A binder for this site has to settle onto a surface made largely of helices and lined with small side chains: alanine, glycine, valine and isoleucine. There is plenty of greasy surface, but few deep features to grip. Charged residues interrupt it, with glutamates and an aspartate in some places and an arginine in another. The binder therefore needs nonpolar side chains of the right size, plus charges that suit their neighbors.

The target is the ribosomal processing cysteine protease Prp from a Clostridiales bacterium, an enzyme that trims a ribosomal protein. The binder is an 80-residue miniprotein that uses two helices to make most of its contacts. The structures here are computed models, and every shift in binding is likewise a prediction, not a laboratory measurement.

Target sequence: MMIQIILLSDKEGLIKEFTVKGHAGYDRPGRDIVCAAVSAVVQTAVIGLTDVAGINVRHFQQDGFLKCALPEINNAEEKKAAGLILDTMLAGLKSIQMGYPNLILIKERKVD

Starting binder sequence: DLRYVIRVLKKFLKLLKKLRKGFVKKANKVLDDLDDDEKEEKDEVEDAKNFGAPAFDIAIDHLSKNLEKLEKELEEAEAS

Predicted complex (target, then binder):
């Protein structure tokens, strides 16, 4: 069973939506720690968007499933802040994946 | 302008550093809760800790370098 992380970016490279699934229900302590790391990185990015940057993201969460979507952002400074927060999230997730390539699958897609 | 972006990212950097500390604390708590005869499980958590902490350091470094670039851009804009 793998943790799947799917990111949708626009043609400018801004991550506009991401989905994380399969990050719950493990019974081995080492796998639980990896799942906790993925969850913490993702949730910190959501807090960064909502509470720090003041961006009203839409998100839905249940056991082992999280989906987050950015609203239309017209302000250039908010767009830049959101982009850097999400790029940082992705860098962290890719680094975790490098240690656990058989547990974590990251898919990056462009949408138009 | 750039002041807003820099202010947001500095606060986010603080959150990432707290996240790293929280991850290490959680891993250590799990290790403390495992029994002496659970060596394989302890080794798995030790490995996760030893890979996970540097992963957060990579993200923190990435953000810190972008902040340095933005601060230099702000200095140049204000000097013009």
């Amino acid at each position: 069973m793998m943790i799947q992380i799917i990111l949708l970016s626009d043609k400018e490279g801004l991550i506009k939506e991401f989905t994380v699934k399969g990050h719950a229900g493990y019974d081995r302590p080492g796998r639980d720690i990896v799942c906790a790391a993925v969850s913490a990185v993702v949730q910190t990015a959501v807090i960064g968007l909502t509470d720090v940057a003041g961006i009203n993201v839409r998100h839905f969460q249940q056991d082992g499933f999280l989906k987050c979507a950015l609203p239309e952002i017209n302000n250039a400074e908010e767009k830049k802040a959101a982009g850097l927060i999400l790029d940082t999230m992705l860098a962290g997730l890719k680094s975790i994946q490098m240690g656990y390539p058989n547990l974590i699958l990251i898919k990056e897609r462009k949408v138009d | 302008d750039l002041r807003y972006v820099i202010r947001v990212l500095k606060k986010f950097l603080k959150l990432l550093k707290k996240l790293r500390k929280g991850f290490v604390k959680k891993a250590n708590k799990v290790l403390d809760d495992l029994d002496d005869d659970e060596k394989e499980e302890k080794d798995e958590v030790e490995d996760a800790k030893n890979f996970g902490a540097p992963a957060f350091d990579i993200a923190i470094d990435h953000l810190s370098k972008n902040l340095e670039k933005l601060e230099k851009e702000l200095e140049e804009a204000e000097a013009s």

In the starting model, the binder's Phe12, Phe23 and Phe56 lie against small target residues, while its Glu44 pairs with the target's Arg28. Each design below changes one binder residue in the current lead, which at first is the starting sequence.

What happens with tyrosine in place of Ala55, in the binder's second helix?

Prediction: the design ranks worse, so Ala55 stays. Alanine already packs against the target's Ser95 and Ile96, and tyrosine touches the same two residues. Elsewhere, the binder's Val30 loses Ile33 and its Phe51 loses Gly99. A likely reason is size: the large ring adds no new partner and may crowd a spot that suits a small side chain.

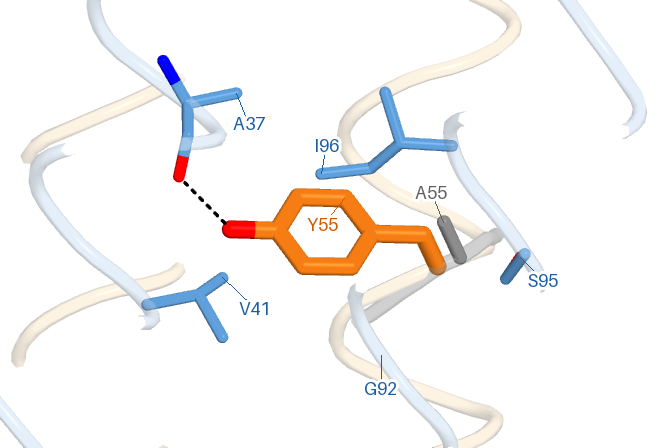
Tyrosine in place of Ala55, near the target's Ser95 and Ile96, with the old side chain in gray, the new one in orange and target residues in blue. Each close-up shows one of several predicted models, with close polar atoms joined by dashes; the text counts only contacts that most of the models share.

Does it matter if Ile58, also in helix 2, becomes one carbon smaller, with valine in place of Ile58?

Prediction: this design ranks better and becomes the current lead. Both side chains pack on the target's Ser95, so the direct contact hardly changes. The differences lie elsewhere: the binder's Val5 now reaches Ala81, and His62 forms a hydrogen bond with Thr88. The slimmer side chain may let the binder settle a little differently, though that is an inference.

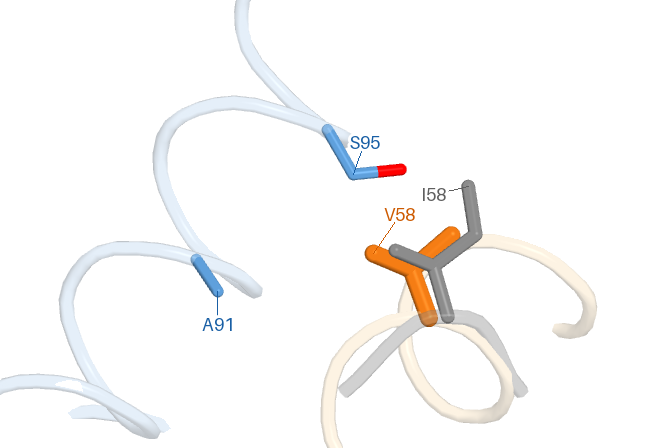
Valine in place of Ile58, beside the target's Ala91 and Ser95.

Asp1, at the start of the binder, sits near a target glutamate of the same charge. What does valine in place of Asp1 do?

Prediction: it ranks worse, and Asp1 is kept. The backbone hydrogen bond from residue 1 to the target's Glu77 survives, and valine also packs on Glu77. Yet Val5 loses Ala81, and His62 loses both its packing on Asp87 and its hydrogen bond to Thr88. Removing a like charge might be expected to help, so the local contacts do not explain this result; the losses elsewhere may contribute.

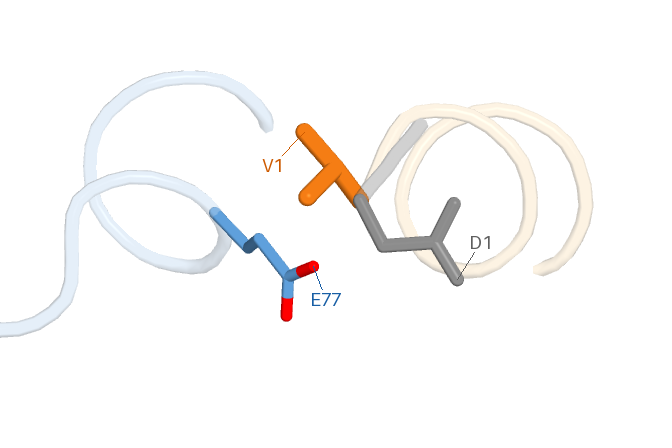
Valine in place of Asp1, next to the target's Glu77.

Ala59 is another small residue in helix 2. Can the interface take valine in place of Ala59?

Prediction: the design ranks worse, leaving the lead unchanged. Alanine only grazes the target's Thr88 and Gly92, whereas valine packs firmly on both. That local gain comes with losses: Val5 no longer meets Ala81, Val30 no longer meets Ile33, and His62 no longer packs on Asp87. The extra bulk probably costs more than its own contacts return.

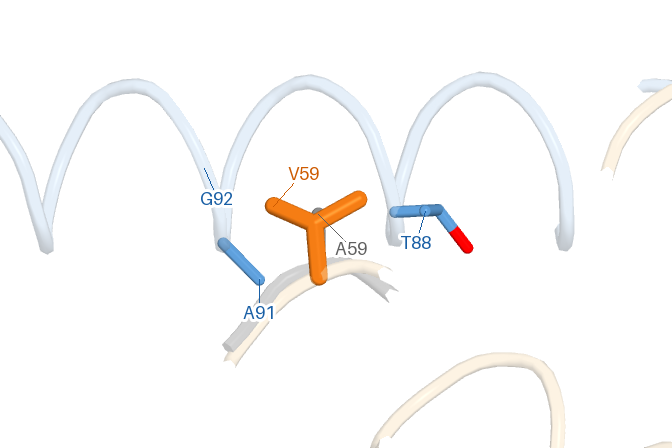
Valine in place of Ala59, facing the target's Thr88, Ala91 and Gly92.

In helix 1, would an aromatic ring do more than a branched chain, with phenylalanine in place of Leu15?

Prediction: it ranks worse, and Leu15 remains. Leucine makes only light contact with the target's Thr44, Ile47 and Val52. Phenylalanine packs more fully on Ile47 and Val52, but the binder's Phe51 loses its contact with Tyr100. More nonpolar contact at position 15 is evidently not enough here, perhaps because the ring is too bulky for the space.

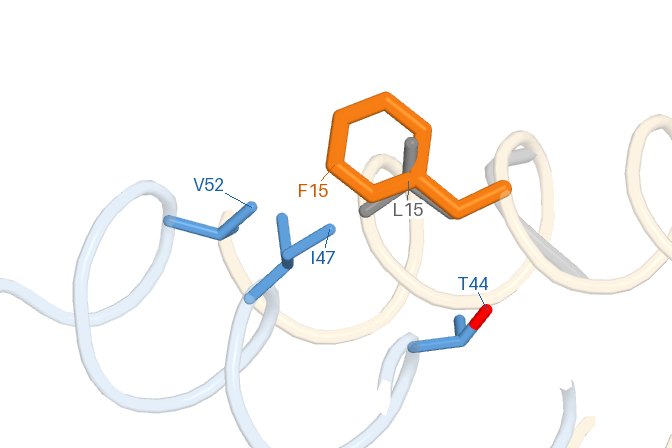
Phenylalanine in place of Leu15, with the target's Thr44, Ile47 and Val52.

What if a charge is reversed near the target's arginine, with lysine in place of Glu40 in helix 2?

Prediction: the design ranks about the same, so the substitution is not carried forward. Glu40 forms a salt bridge with Arg28; lysine has no steady contact with the target. Opposite charges attract, so a loss would be a fair guess, but the unchanged ranking suggests that this particular pairing contributes little.

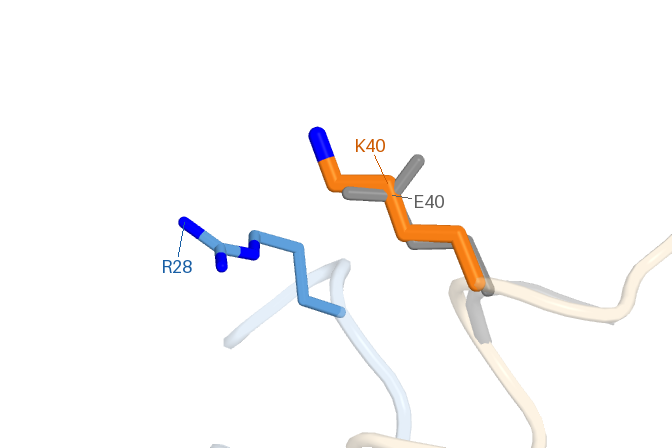
Lysine in place of Glu40, near the target's Arg28.

Lys26, in helix 1, lies close to nonpolar target residues. Is isoleucine in place of Lys26 a better match?

Prediction: it ranks about the same, and Lys26 stays. Lysine packs on the target's Ile33 and Ala36, while the shorter isoleucine keeps no steady contact with either. Meanwhile, the binder's Glu44 gains packing on Arg28. Being greasy does not help a side chain that fails to reach its neighbors, which may be why nothing is gained.

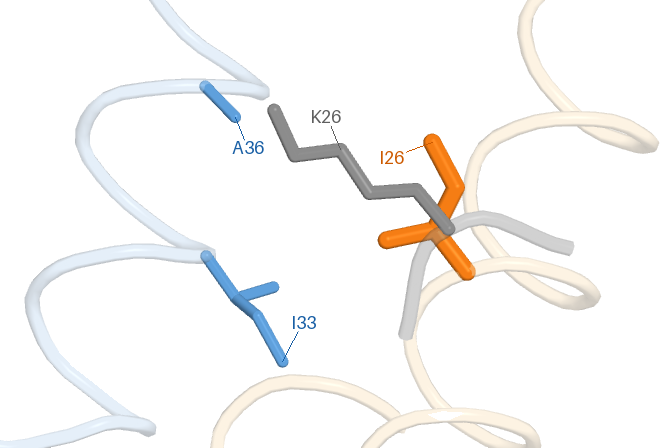
Isoleucine in place of Lys26, near the target's Ile33 and Ala36.

Can a small helix 2 residue be exchanged for a long, charged one, with glutamate in place of Ala48?

Prediction: this design ranks worse, and the lead keeps Ala48. Alanine packs on the target's Ile33. Glutamate touches Ile33, Val34 and Tyr100, and its backbone forms a hydrogen bond with Tyr100. Against those additions, the binder's Leu19 loses Ala40 and Lys26 loses Ile33. The likely drawback is a negative charge set against the nonpolar side chains of Ile33 and Val34.

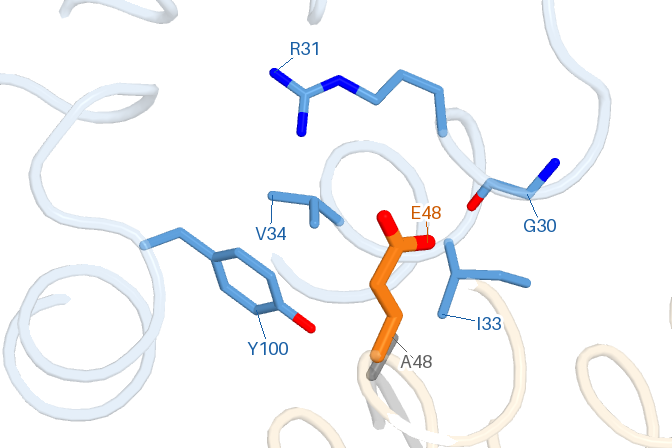
Glutamate in place of Ala48, among the target's Ile33, Val34 and Tyr100.

Back at the first residue, does a longer nonpolar side chain fare differently from valine, with leucine in place of Asp1?

Prediction: it ranks worse, so Asp1 remains. The backbone hydrogen bond to the target's Glu77 is the same before and after, and leucine's side chain adds no contact. As with valine, the contacts do not show why aspartate is preferred. Both nonpolar replacements fall behind it, despite its like charge near Glu77.

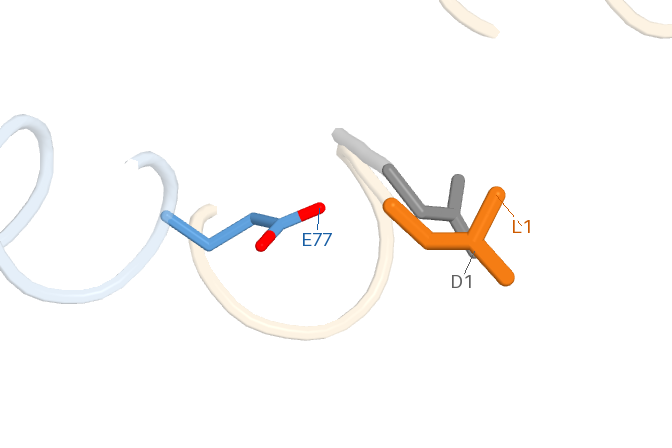
Leucine in place of Asp1, beside the target's Glu77.

Glu44 is the other helix 2 glutamate near the target's arginine. What does methionine in place of Glu44 do?

Prediction: the design ranks worse, and Glu44 is retained. Glutamate holds a salt bridge with Arg28. Methionine packs on Arg28 and Gly30 instead, gaining a neighbor but giving up the charge pairing. The simplest inference is that an uncharged side chain cannot replace a negative one opposite this arginine.

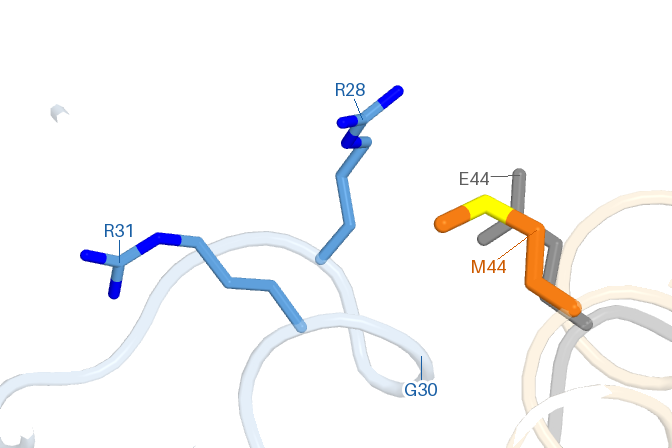
Methionine in place of Glu44, near the target's Arg28 and Gly30.

His62, farther along helix 2, touches a mixed patch of the target. How does tyrosine in place of His62 compare?

Prediction: it ranks far better and becomes the current lead. Histidine packs on Asp87 and Ala91 and forms a hydrogen bond with Thr88. Tyrosine packs on all three residues but no longer shows that hydrogen bond. Its larger aromatic ring probably offers more surface to this patch, which would outweigh the lost bond.

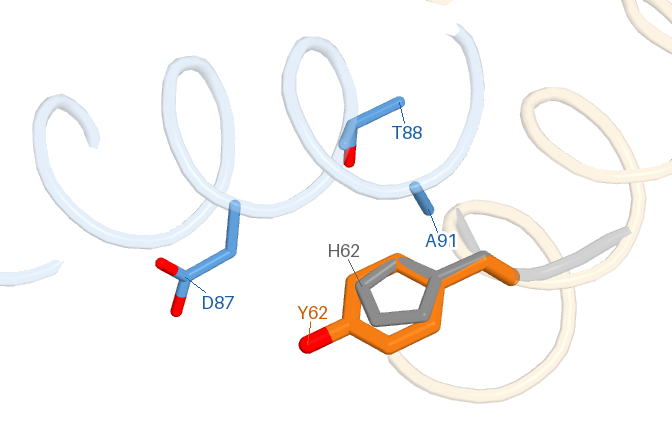
Tyrosine in place of His62, against the target's Asp87, Thr88 and Ala91.

Pro54 lies within helix 2 and has no steady contact with the target. Does lysine in place of Pro54 change anything?

Prediction: this design also ranks far better, and it takes over as the lead. Lysine merely grazes the target's Ser95. Elsewhere, Leu15 gains Thr44 and Ile47, and Leu16 gains Thr44, while Val5 loses Ala81 and Leu19 loses Ala40 and Val41. These mixed changes do not account for so large an effect. Proline generally fits poorly inside a helix, so the benefit may come from a steadier binder, but that is an inference.

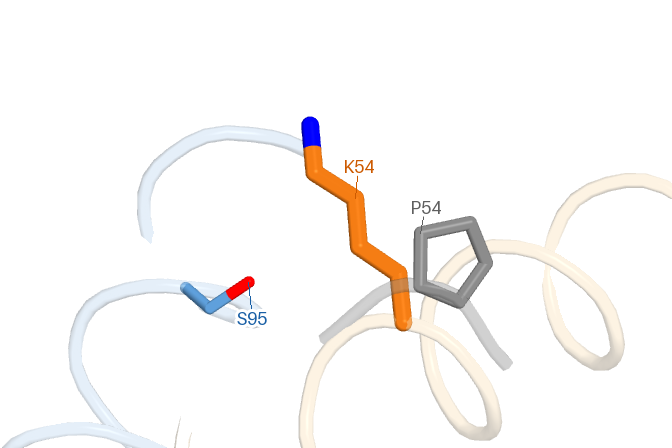
Lysine in place of Pro54, near the target's Ser95.

With the lead changed, is position 40 worth another look, again with lysine in place of Glu40?

Prediction: it ranks about the same, and Glu40 is kept. In this lead, glutamate only brushes the target's Arg28, and lysine brings a second positive charge close to it. Repulsion might be expected, but the contact is probably too slight to count for much. The result matches the earlier test.

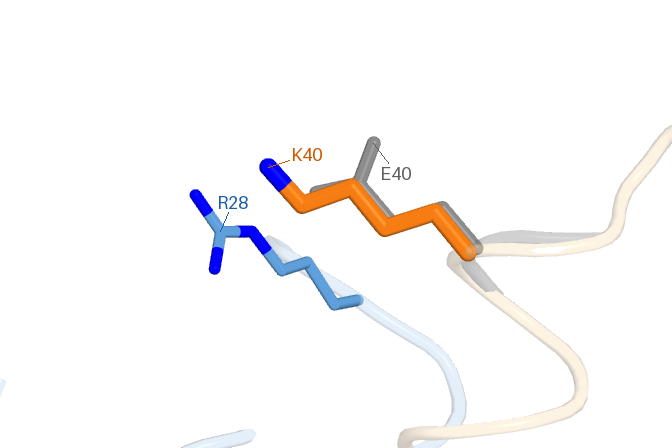
Lysine in place of Glu40 in the newer lead, near the target's Arg28.

How much does a large aromatic residue in helix 2 contribute, judged by alanine in place of Phe51?

Prediction: the design ranks about the same, so Phe51 stays. Phenylalanine packs on the target's Gly99 and Tyr100; alanine keeps Tyr100 and loses Gly99. Such a large cut in size with no clear penalty suggests that most of this ring adds little to the predicted binding.

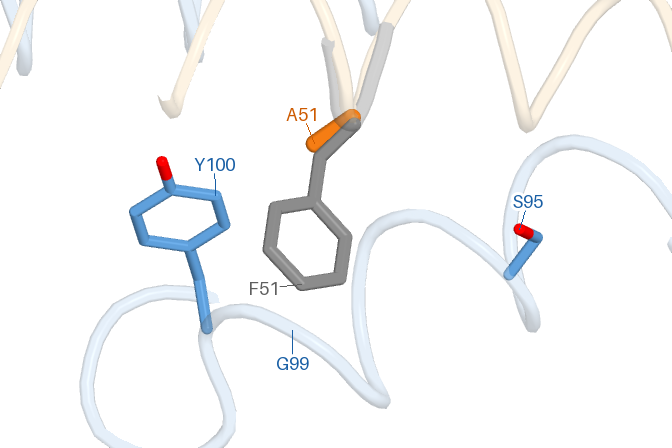
Alanine in place of Phe51, with the target's Ser95, Gly99 and Tyr100.

Does the earlier preference at position 58 still hold, now tested in reverse with isoleucine in place of Val58?

Prediction: it ranks about the same, and Val58 remains. Both side chains pack on the target's Ala91 and Ser95. They are similar in size and equally nonpolar, so a tie is reasonable. The earlier advantage of valine may have depended on the rest of that sequence.

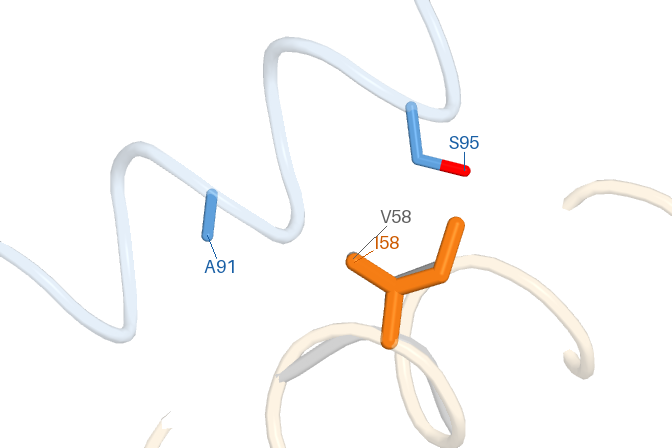
Isoleucine in place of Val58, against the target's Ala91 and Ser95.

Phe56 sits on a nonpolar part of the target. Can a flexible, charged side chain do its job, with lysine in place of Phe56?

Prediction: it ranks worse, and Phe56 stays. Phenylalanine packs on Ala40 and Val41. Lysine keeps Val41, loses Ala40, and gains a hydrogen bond from its side chain to the backbone of Ala37. Around it, Leu19 gains Ala40 and Ala55 gains Ser95, while Phe23 loses Ala36 and Val45 loses Ile33. A charged chain is probably a poor substitute for an aromatic ring on this greasy surface.

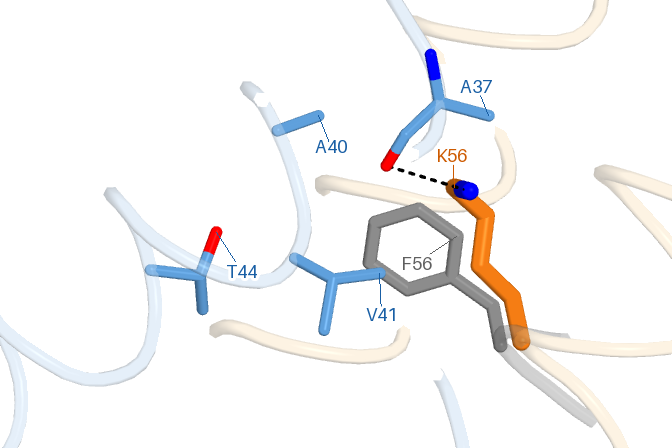
Lysine in place of Phe56, among the target's Ala37, Ala40, Val41 and Thr44.

The overall best is therefore the lead carrying valine at 58, tyrosine at 62 and lysine at 54. It ranks far better than the starting design, and its modelled interface is confident.

Final binder sequence: DLRYVIRVLKKFLKLLKKLRKGFVKKANKVLDDLDDDEKEEKDEVEDAKNFGAKAFDVAIDYLSKNLEKLEKELEEAEAS

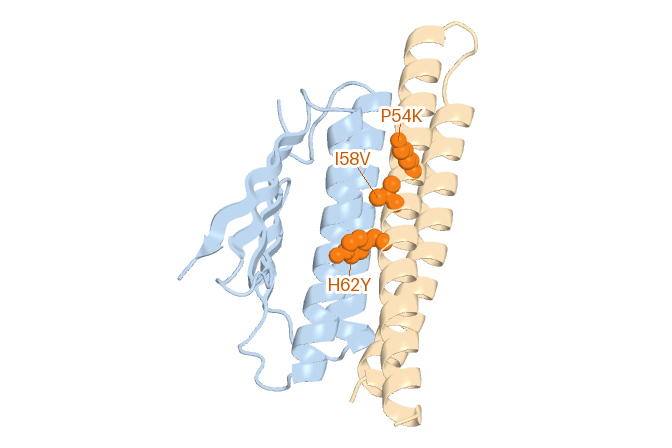
The whole final complex, with the target in pale blue, the binder in pale orange and the side chains that differ from the start shown as orange spheres.

What does this target want from a binder? The predictions favor a broad aromatic side chain at position 62, where tyrosine covers Asp87, Thr88 and Ala91, and an aromatic rather than a charged one at position 56, against Ala40 and Val41. Near Arg28, they favor a negative charge at position 44, while position 40 tolerates either charge.

Small residues suit positions 48, 55 and 59; the larger replacements tried there all rank worse, even when they add contacts. Leucine is preferred to phenylalanine at 15. Position 58 accepts valine or isoleucine, with only a context-dependent case for valine. Aspartate is favored over valine and leucine at position 1, for reasons the contacts leave open.

Lysine is strongly favored over proline at 54, probably for the sake of the helix more than for contact. Positions 26 and 51 look forgiving in the swaps tried. The things to avoid are bulk where the helices sit close, charge on the nonpolar surface, and the assumption that more contacts mean stronger predicted binding.